# Fitting an antibody Fv to a helical patch on a GIY-YIG nuclease family protein

The site on this bacterial GIY-YIG nuclease family protein poses a problem of mixed chemistry. Its helices present leucine, proline and aromatic side chains, with charged residues and backbone polar groups close by. A binder has to cover the nonpolar surface while giving those polar groups either a partner or access to water.

Target sequence: MVVNFGGYRFSEPVKLVKWKPPPSSGVYALLVADSLGASYQVIYFGEAENLAGLSVDEHHPAYPCWLLLAGCKDNLYISAYLTYNWTRARRKALAKKLAARYRPFCNYETR

Starting Fv: VH: QVQLVQSGAEVKKPGASVKVSCKASGYTFTDGSIHWVRQAPGQGLEWMGYIYPDEDYTKYNEKFRGKATMTSDTSASTAYMELSSLRSDDTAVYYCARLHSIASGLDYWGQGTTVTVSS VL: DIVMTQSPSTLSASVGDRVTITCKASQDVRSYPAWYQQKPGKAPKLLISDASKLQSGVPSRFSGSGSGTEFTLTISSLQPDDFATYFCQQLSYNSSTFGQGTKLEIK

Structure prediction before any mutation:
Amino acid sequence: MVVNFGGYRFSEPVKLVKWKPPPSSGVYALLVADSLGASYQVIYFGEAENLAGLSVDEHHPAYPCWLLLAGCKDNLYISAYLTYNWTRARRKALAKKLAARYRPFCNYETR
Amino acid sequence: QVQLVQSGAEVKKPGASVKVSCKASGYTFTDGSIHWVRQAPGQGLEWMGYIYPDEDYTKYNEKFRGKATMTSDTSASTAYMELSSLRSDDTAVYYCARLHSIASGLDYWGQGTTVTVSS
Amino acid sequence: DIVMTQSPSTLSASVGDRVTITCKASQDVRSYPAWYQQKPGKAPKLLISDASKLQSGVPSRFSGSGSGTEFTLTISSLQPDDFATYFCQQLSYNSSTFGQGTKLEIK
């Protein structure tokens, strides 16, 4: 079950604690499931040149915001859109476009 | 039934330290965070910070950085807050409270621990 | 820090009155603020979470509304048990702040 953000097909959401990121560039989405597990709410969009090197734990600056929304790390989900050979500018533009469209709390909390 | 039970009242002299405990029951202790809130006599509520027990991750109100230390013992379902270098203006009631998530509010509170600092 | 400003600081009212307490945030706090009731010598009690969600066991005469920077707590028909101090609270991942409180007294 893939998810669509802004016309882009993101991977099937998996629990963050079980995430096995590919060694590829990408735009990633942090998600929480609703109380019935039927749908996901996106809480953060980011980009990385290498998803396998991405810290999605307490070393990520947005991690405290993710915990605040999810309650605990076991309620966090992640999904990615792979951008192999994209420039960083193009990946960053996509993440910014999706953040502007969906307005996730954790992209705008500090404002 | 969710319960947070705090340790008893403390009377301390200036310069001493105190460690307040908060024992949780009736829910999975690692689901959410424990917040600490103080209330000086006749005053309002003041947020001190929180701990995520599973993460051993803490966040402090800047006012209390260096004054308060928050820890937890997951095997005992207990959170702790230690106050160091006590002064008379640390006299207050100290509460622990549970937060499941930002949308839930602080839904369960301990009974409060009175700390009195007098010379 | 986000400042939460409550008004009024003190409110005198009679049983049966409709009362409204407001809380203004110094910046956008979405819909997350909560409302608490506190009686002398007791811990605060959560009334409303997520701006408008009534907690289990709280009488339906309590309601909350608002989003962004302005939030209200309303008691539709005041009962003797409702004379207490009320606090609003915001949470963010960086901090939390309570309003200064509103003492609701018998007129």

All structures and mutation effects here are inferred from computational prediction, and none is measured. Numbering is sequential along each chain and follows no antibody scheme. Binder residues are labelled VH or VL, and residues without a chain label belong to the target.

In the starting model, VH Tyr52, VH Glu55 and VH Tyr57 cover the target's Tyr63, Pro64 and Leu67, while VH Asp54 and VH Glu55 form salt bridges with Lys73. VH Gly32 and VH Ile102 make backbone hydrogen bonds to Gly71 and Leu68, respectively. VL Arg30 and VL Tyr32 meet Phe105, and VL Tyr93 spans Pro64, Cys65, Glu109 and Thr110. Each candidate is compared with the parent sequence, the best design up to that point.

## VH T30I

VH T30I: a worse binder, by prediction. VH Thr30, in CDR-H1, only grazes Cys72, and with isoleucine the model finds no reliable binding arrangement. So marginal a contact does not explain the loss, although the threonine hydroxyl may matter to the loop itself. The parent sequence stays.

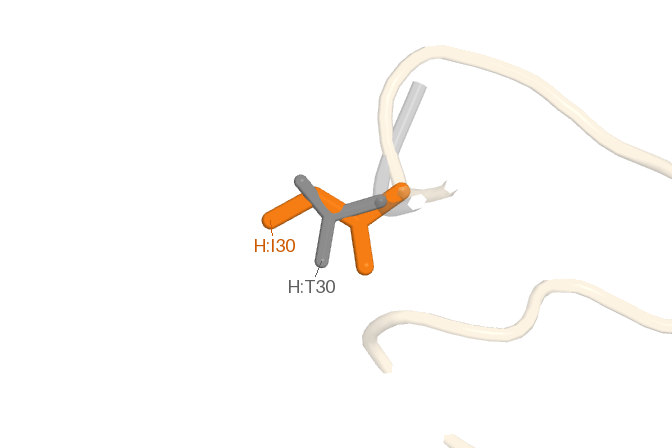
VH T30I, with the old side chain gray and the new one orange; target residues, blue in these close-ups, are here too distant to be drawn. These views use one predicted model apiece and draw its polar contacts as dashes; the discussion ignores those that don't recur across predictions.

## VH H100F

The predicted outcome of VH H100F is a more stable complex with the target. In CDR-H3, VH His100 brushes Gly71 and Asn75, whereas phenylalanine rests against Gly71. Glycine leaves its backbone accessible, and a larger, nonpolar ring plausibly covers that surface better. The mutation is carried forward.

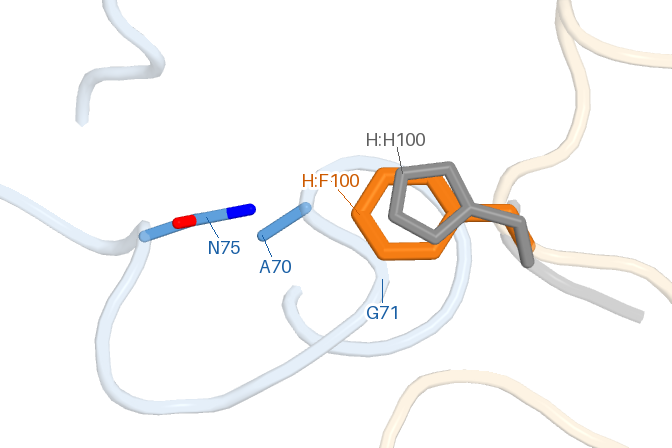
VH H100F beside target Ala70, Gly71 and Asn75.

## VL R30Q

With VL R30Q, the modelled association with the target seems to deteriorate sharply. VL Arg30, in CDR-L1, hydrogen-bonds to the Arg103 backbone, lies against Phe105 and forms a salt bridge with Glu109. The glutamine candidate cannot be placed with confidence. A shorter, neutral side chain probably cannot supply that combination of contacts, and arginine is retained.

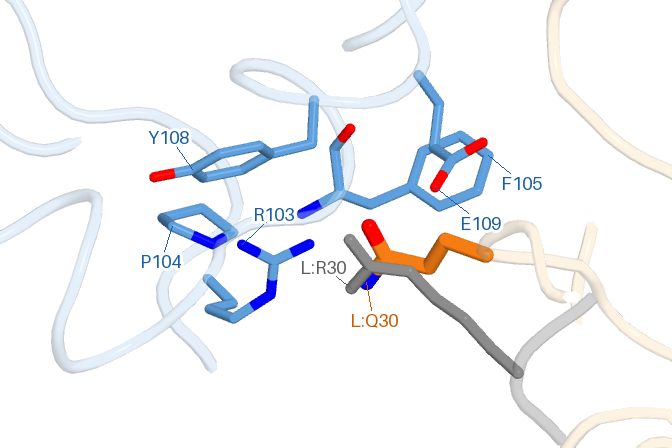
VL R30Q, overlaid on the parent's pose, with target Arg103, Phe105 and Glu109.

## VH Y57I

Here VH Y57I is examined. Predicted binding is essentially unaffected by it. Tyrosine and isoleucine both sit against Pro64 from this CDR-H2 position, suggesting that nonpolar contact suffices without an aromatic ring. Elsewhere, VH Glu55 regains the Lys73 salt bridge seen in the starting model, with no net advantage. The mutation is not kept.

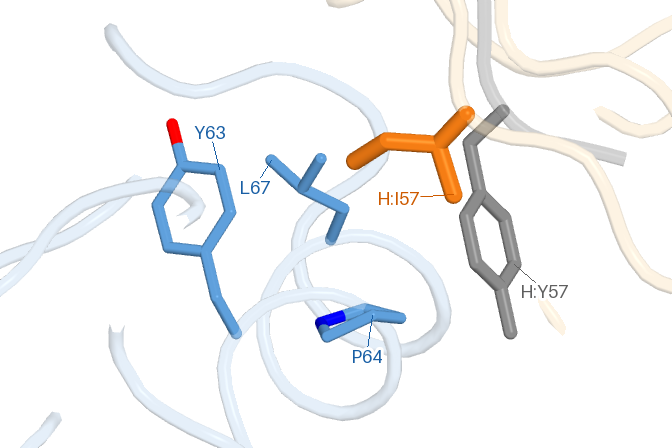
VH Y57I with target Tyr63, Pro64 and Leu67.

## VH F100P

Entry — VH F100P, binder against the target: a large predicted regression from the parent sequence. The ring that covers Gly71 is removed, and no dependable pose emerges. Proline also restricts the backbone and lacks an amide hydrogen, so it may distort CDR-H3. VH Phe100 stays.

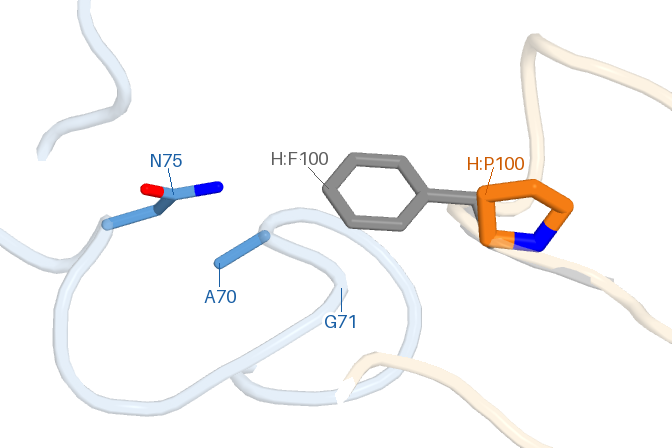
VH F100P, superimposed on the parent's pose, near target Ala70, Gly71 and Asn75.

## VL Y93Q

VL Y93Q: no appreciable change in predicted binding. VL Tyr93, in CDR-L3, touches Pro64, Cys65, Glu109 and Thr110, while glutamine keeps only Cys65 and Glu109. The ring's wider footprint apparently adds little in this background. With no gain, the parent sequence keeps tyrosine.

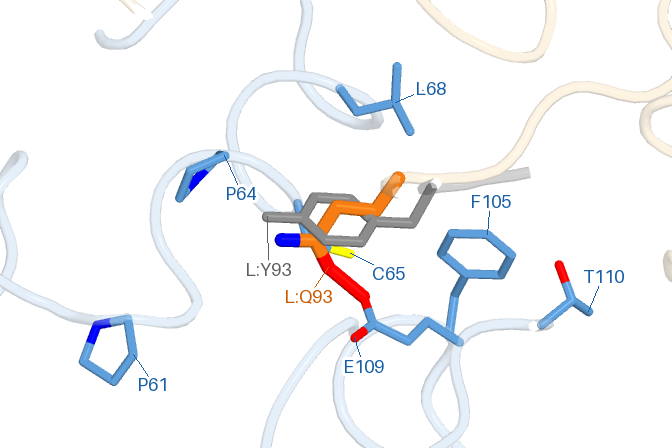
VL Y93Q among target residues including Pro64, Cys65, Glu109 and Thr110.

## VL Y32M

The computed outcome of VL Y32M is a strongly destabilized complex. VL Tyr32, in CDR-L1, leans on Phe105, and the methionine candidate has no well-defined placement. A flexible thioether may be a poor substitute for a rigid ring against this aromatic partner, despite being hydrophobic. The mutation is dropped.

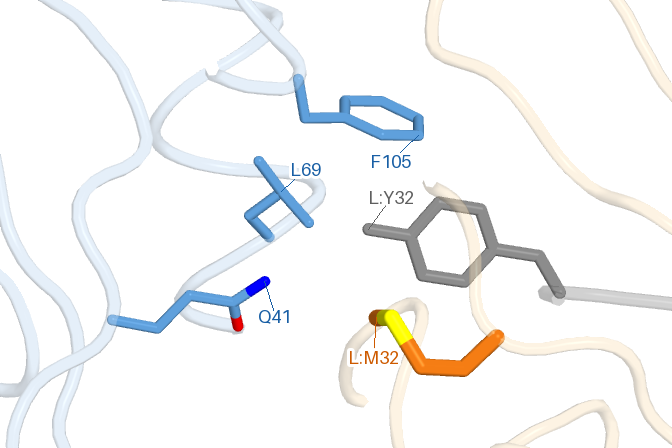
VL Y32M with target Gln41, Leu69 and Phe105.

## VL N94I

With VL N94I, the predicted association seems to deteriorate greatly. VL Asn94, in CDR-L3, makes only glancing contact with Glu109, yet isoleucine leaves the binding pose uncertain. That contact alone does not account for the size of the effect. A branched, nonpolar residue may suit neither the loop's shape nor its acidic neighbour on the target. Asparagine remains.

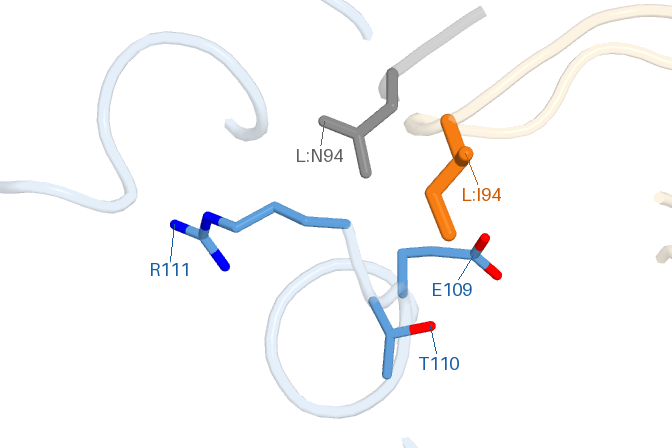
VL N94I beside target Glu109, Thr110 and Arg111.

## VH A103S

Here VH A103S is examined. Modelled binding is about the same. Neither alanine nor serine makes a persistent target contact from this CDR-H3 position, which may be why the added hydroxyl is tolerated. VL Tyr32 picks up contact with Leu69 without evident benefit, and the parent sequence is unchanged.

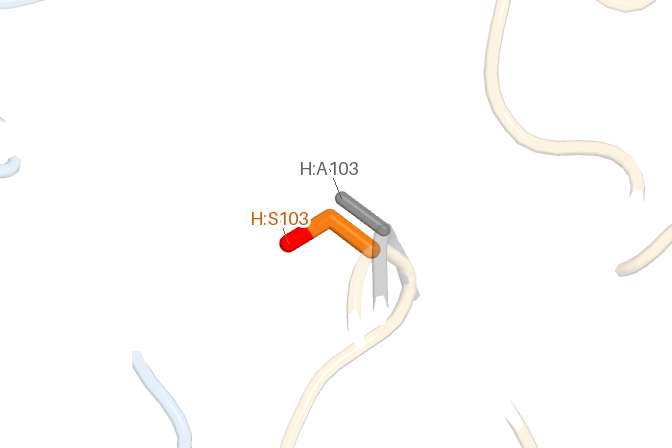
VH A103S, with no target residue near enough to be shown.

## VL R30K

Entry — VL R30K, binder against the target: a steep computed regression from the parent sequence. Lysine preserves the positive charge, but no trustworthy pose replaces the one in which VL Arg30 engages Arg103, Phe105 and Glu109. Charge alone thus appears insufficient. Arginine's flat guanidinium group can donate hydrogen bonds while lying against a ring, which lysine's amine does less well. Arginine is kept.

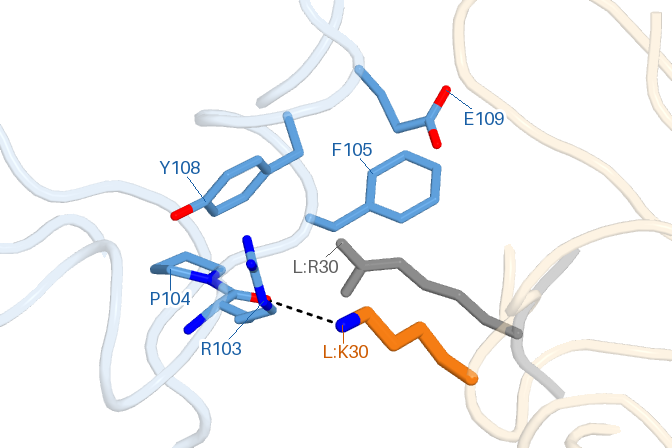
VL R30K facing target Arg103, Phe105 and Glu109.

## VH E55I

VH E55I: a much better binder, as predicted. VH Glu55, in CDR-H2, contacts Tyr63 and Leu67 but holds its negative charge close to Glu58. Isoleucine keeps both contacts and also packs against Glu58 and Pro64, while VH Tyr52 gains contact with Leu68.

The likely explanation combines relief of charge repulsion with better coverage of a nonpolar patch, although this mutation cannot separate the two. The Lys73 salt bridge that glutamate forms in some models appears dispensable. VH Ile55 joins VH Phe100 in the parent sequence.

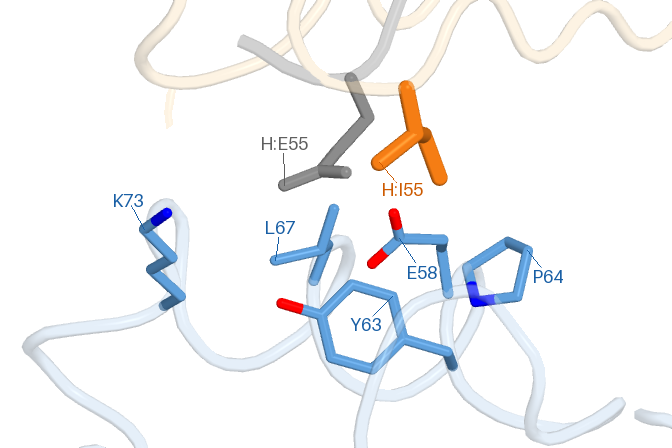
VH E55I with target Glu58, Tyr63, Pro64, Leu67 and Lys73.

## VH F100T

The predicted outcome of VH F100T is a less stable complex. Where phenylalanine lies against Gly71, the smaller threonine scarcely reaches it. Histidine also makes only light contact, so both comparisons suggest that covering this piece of backbone matters. Phenylalanine is retained.

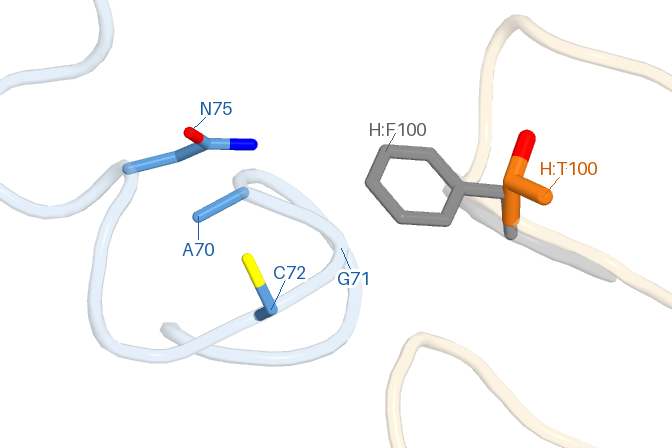
VH F100T near target Ala70, Gly71, Cys72 and Asn75.

## VL P33L

With VL P33L, the modelled association seems to hold. Neither proline nor leucine engages the target consistently. Although it adjoins the sensitive VL Tyr32, this CDR-L1 position apparently does not need proline's rigidity. The mutation is not carried forward.

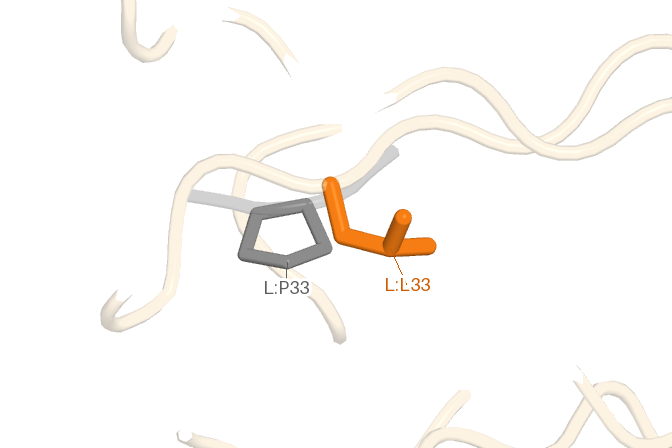
VL P33L, with no target residue within drawing distance.

## VH L99D

Here VH L99D is examined. Predicted binding is greatly diminished by it. Both leucine and aspartate only skim Leu68 from this CDR-H3 position, so the contacts do not explain the result. A carboxylate may be costly to shield from water beside a hydrophobic patch, or leucine may support the loop from within. VH Leu99 stays.

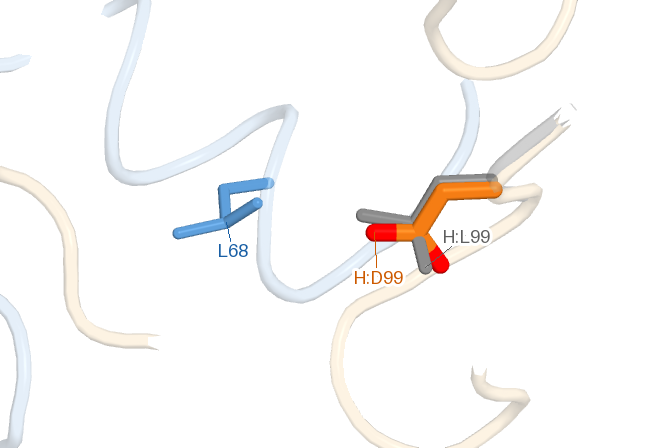
VH L99D beside target Leu68.

## VL R30D

Entry — VL R30D, binder against the target: a severe predicted regression from the parent sequence. In the current parent, VL Arg30 touches Phe105 and hydrogen-bonds to the Arg103 backbone. Aspartate keeps the Phe105 contact but loses the hydrogen bond, and its charge may be unwelcome near Glu109.

Elsewhere, VH Tyr52 gains a hydrogen bond to the Leu67 backbone and VL Tyr93 reaches Phe105, but these do not compensate. The mutation is set aside.

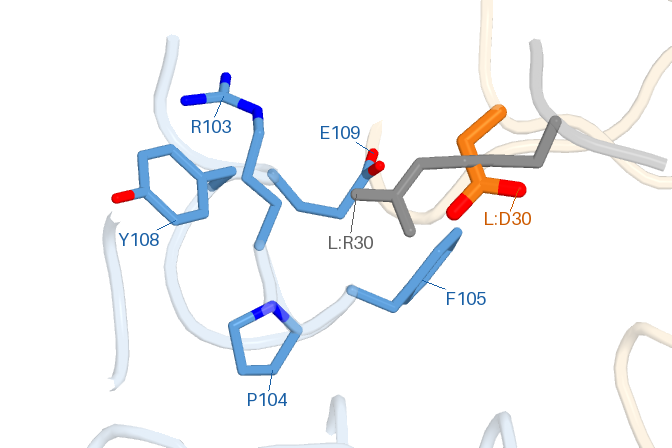
VL R30D with target Arg103, Phe105 and Glu109.

## VH Y52L

VH Y52L: a better binder in the model. VH Tyr52, in CDR-H2, contacts Leu67 and Leu68 and hydrogen-bonds to the Leu68 backbone. Leucine gives up that bond and settles against Pro64 and Leu67.

Other contacts shift as well. VH Tyr50 now meets Leu68 and VL Tyr93 meets Phe105, while VH Ile102 loses its packing against Leu68 but keeps the backbone hydrogen bond. The smaller side chain may let the loops fit the helix better overall. The mutation is kept.

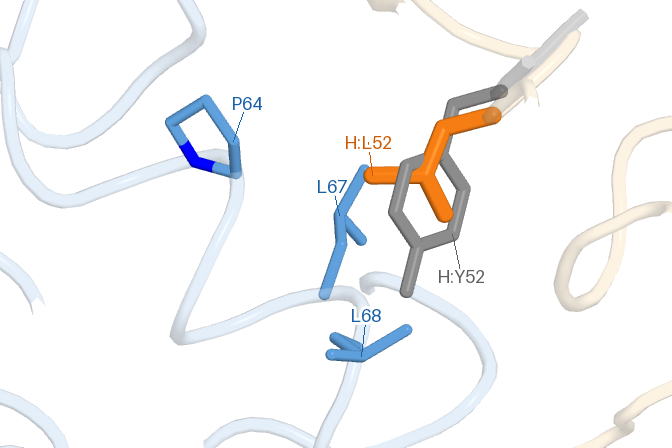
VH Y52L against target Pro64, Leu67 and Leu68.

## The resulting Fv and what the target favors

The best design combines VH Y52L, VH E55I and VH H100F. It is predicted to bind far better than the starting Fv, and its interface is modelled with confidence.

Final Fv: VH: QVQLVQSGAEVKKPGASVKVSCKASGYTFTDGSIHWVRQAPGQGLEWMGYILPDIDYTKYNEKFRGKATMTSDTSASTAYMELSSLRSDDTAVYYCARLFSIASGLDYWGQGTTVTVSS VL: DIVMTQSPSTLSASVGDRVTITCKASQDVRSYPAWYQQKPGKAPKLLISDASKLQSGVPSRFSGSGSGTEFTLTISSLQPDDFATYFCQQLSYNSSTFGQGTKLEIK

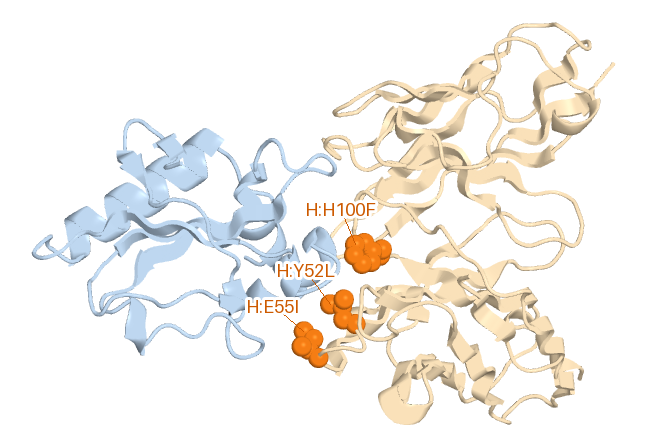
The whole final complex, with the target pale blue, the binder pale orange and the side chains that differ from the start as orange spheres.

The predictions favor nonpolar coverage of the target helix bearing Tyr63, Pro64 and Leu67, with the aliphatic VH Leu52 and VH Ile55 preferred to tyrosine and glutamate. Over Gly71, the ring of VH Phe100 does best among the residues tried. Backbone hydrogen bonds from VH Gly32 to Gly71 and from VH Ile102 to Leu68 appear in both the starting and final models.

Around Phe105, the predicted preferences are specific. They call for arginine at VL 30 to reach the Arg103 backbone, and for the aromatic VL Tyr32, which also hydrogen-bonds to Gln41 in the final model. The small, polar VL Asn94 is likewise favored and ends up bonded to the Glu109 backbone. By contrast, VH 57, VH 103, VL 33 and VL 93 each tolerate the one alternative tried.

The models argue against negative charge at VH 55, VH 99 or VL 30, proline or threonine at VH 100, and isoleucine in place of VH Thr30 or VL Asn94. They also warn against treating lysine or glutamine as a stand-in for VL Arg30. Added hydrophobicity is expected to help where it fits the target surface, provided the polar residues that support the interface are preserved.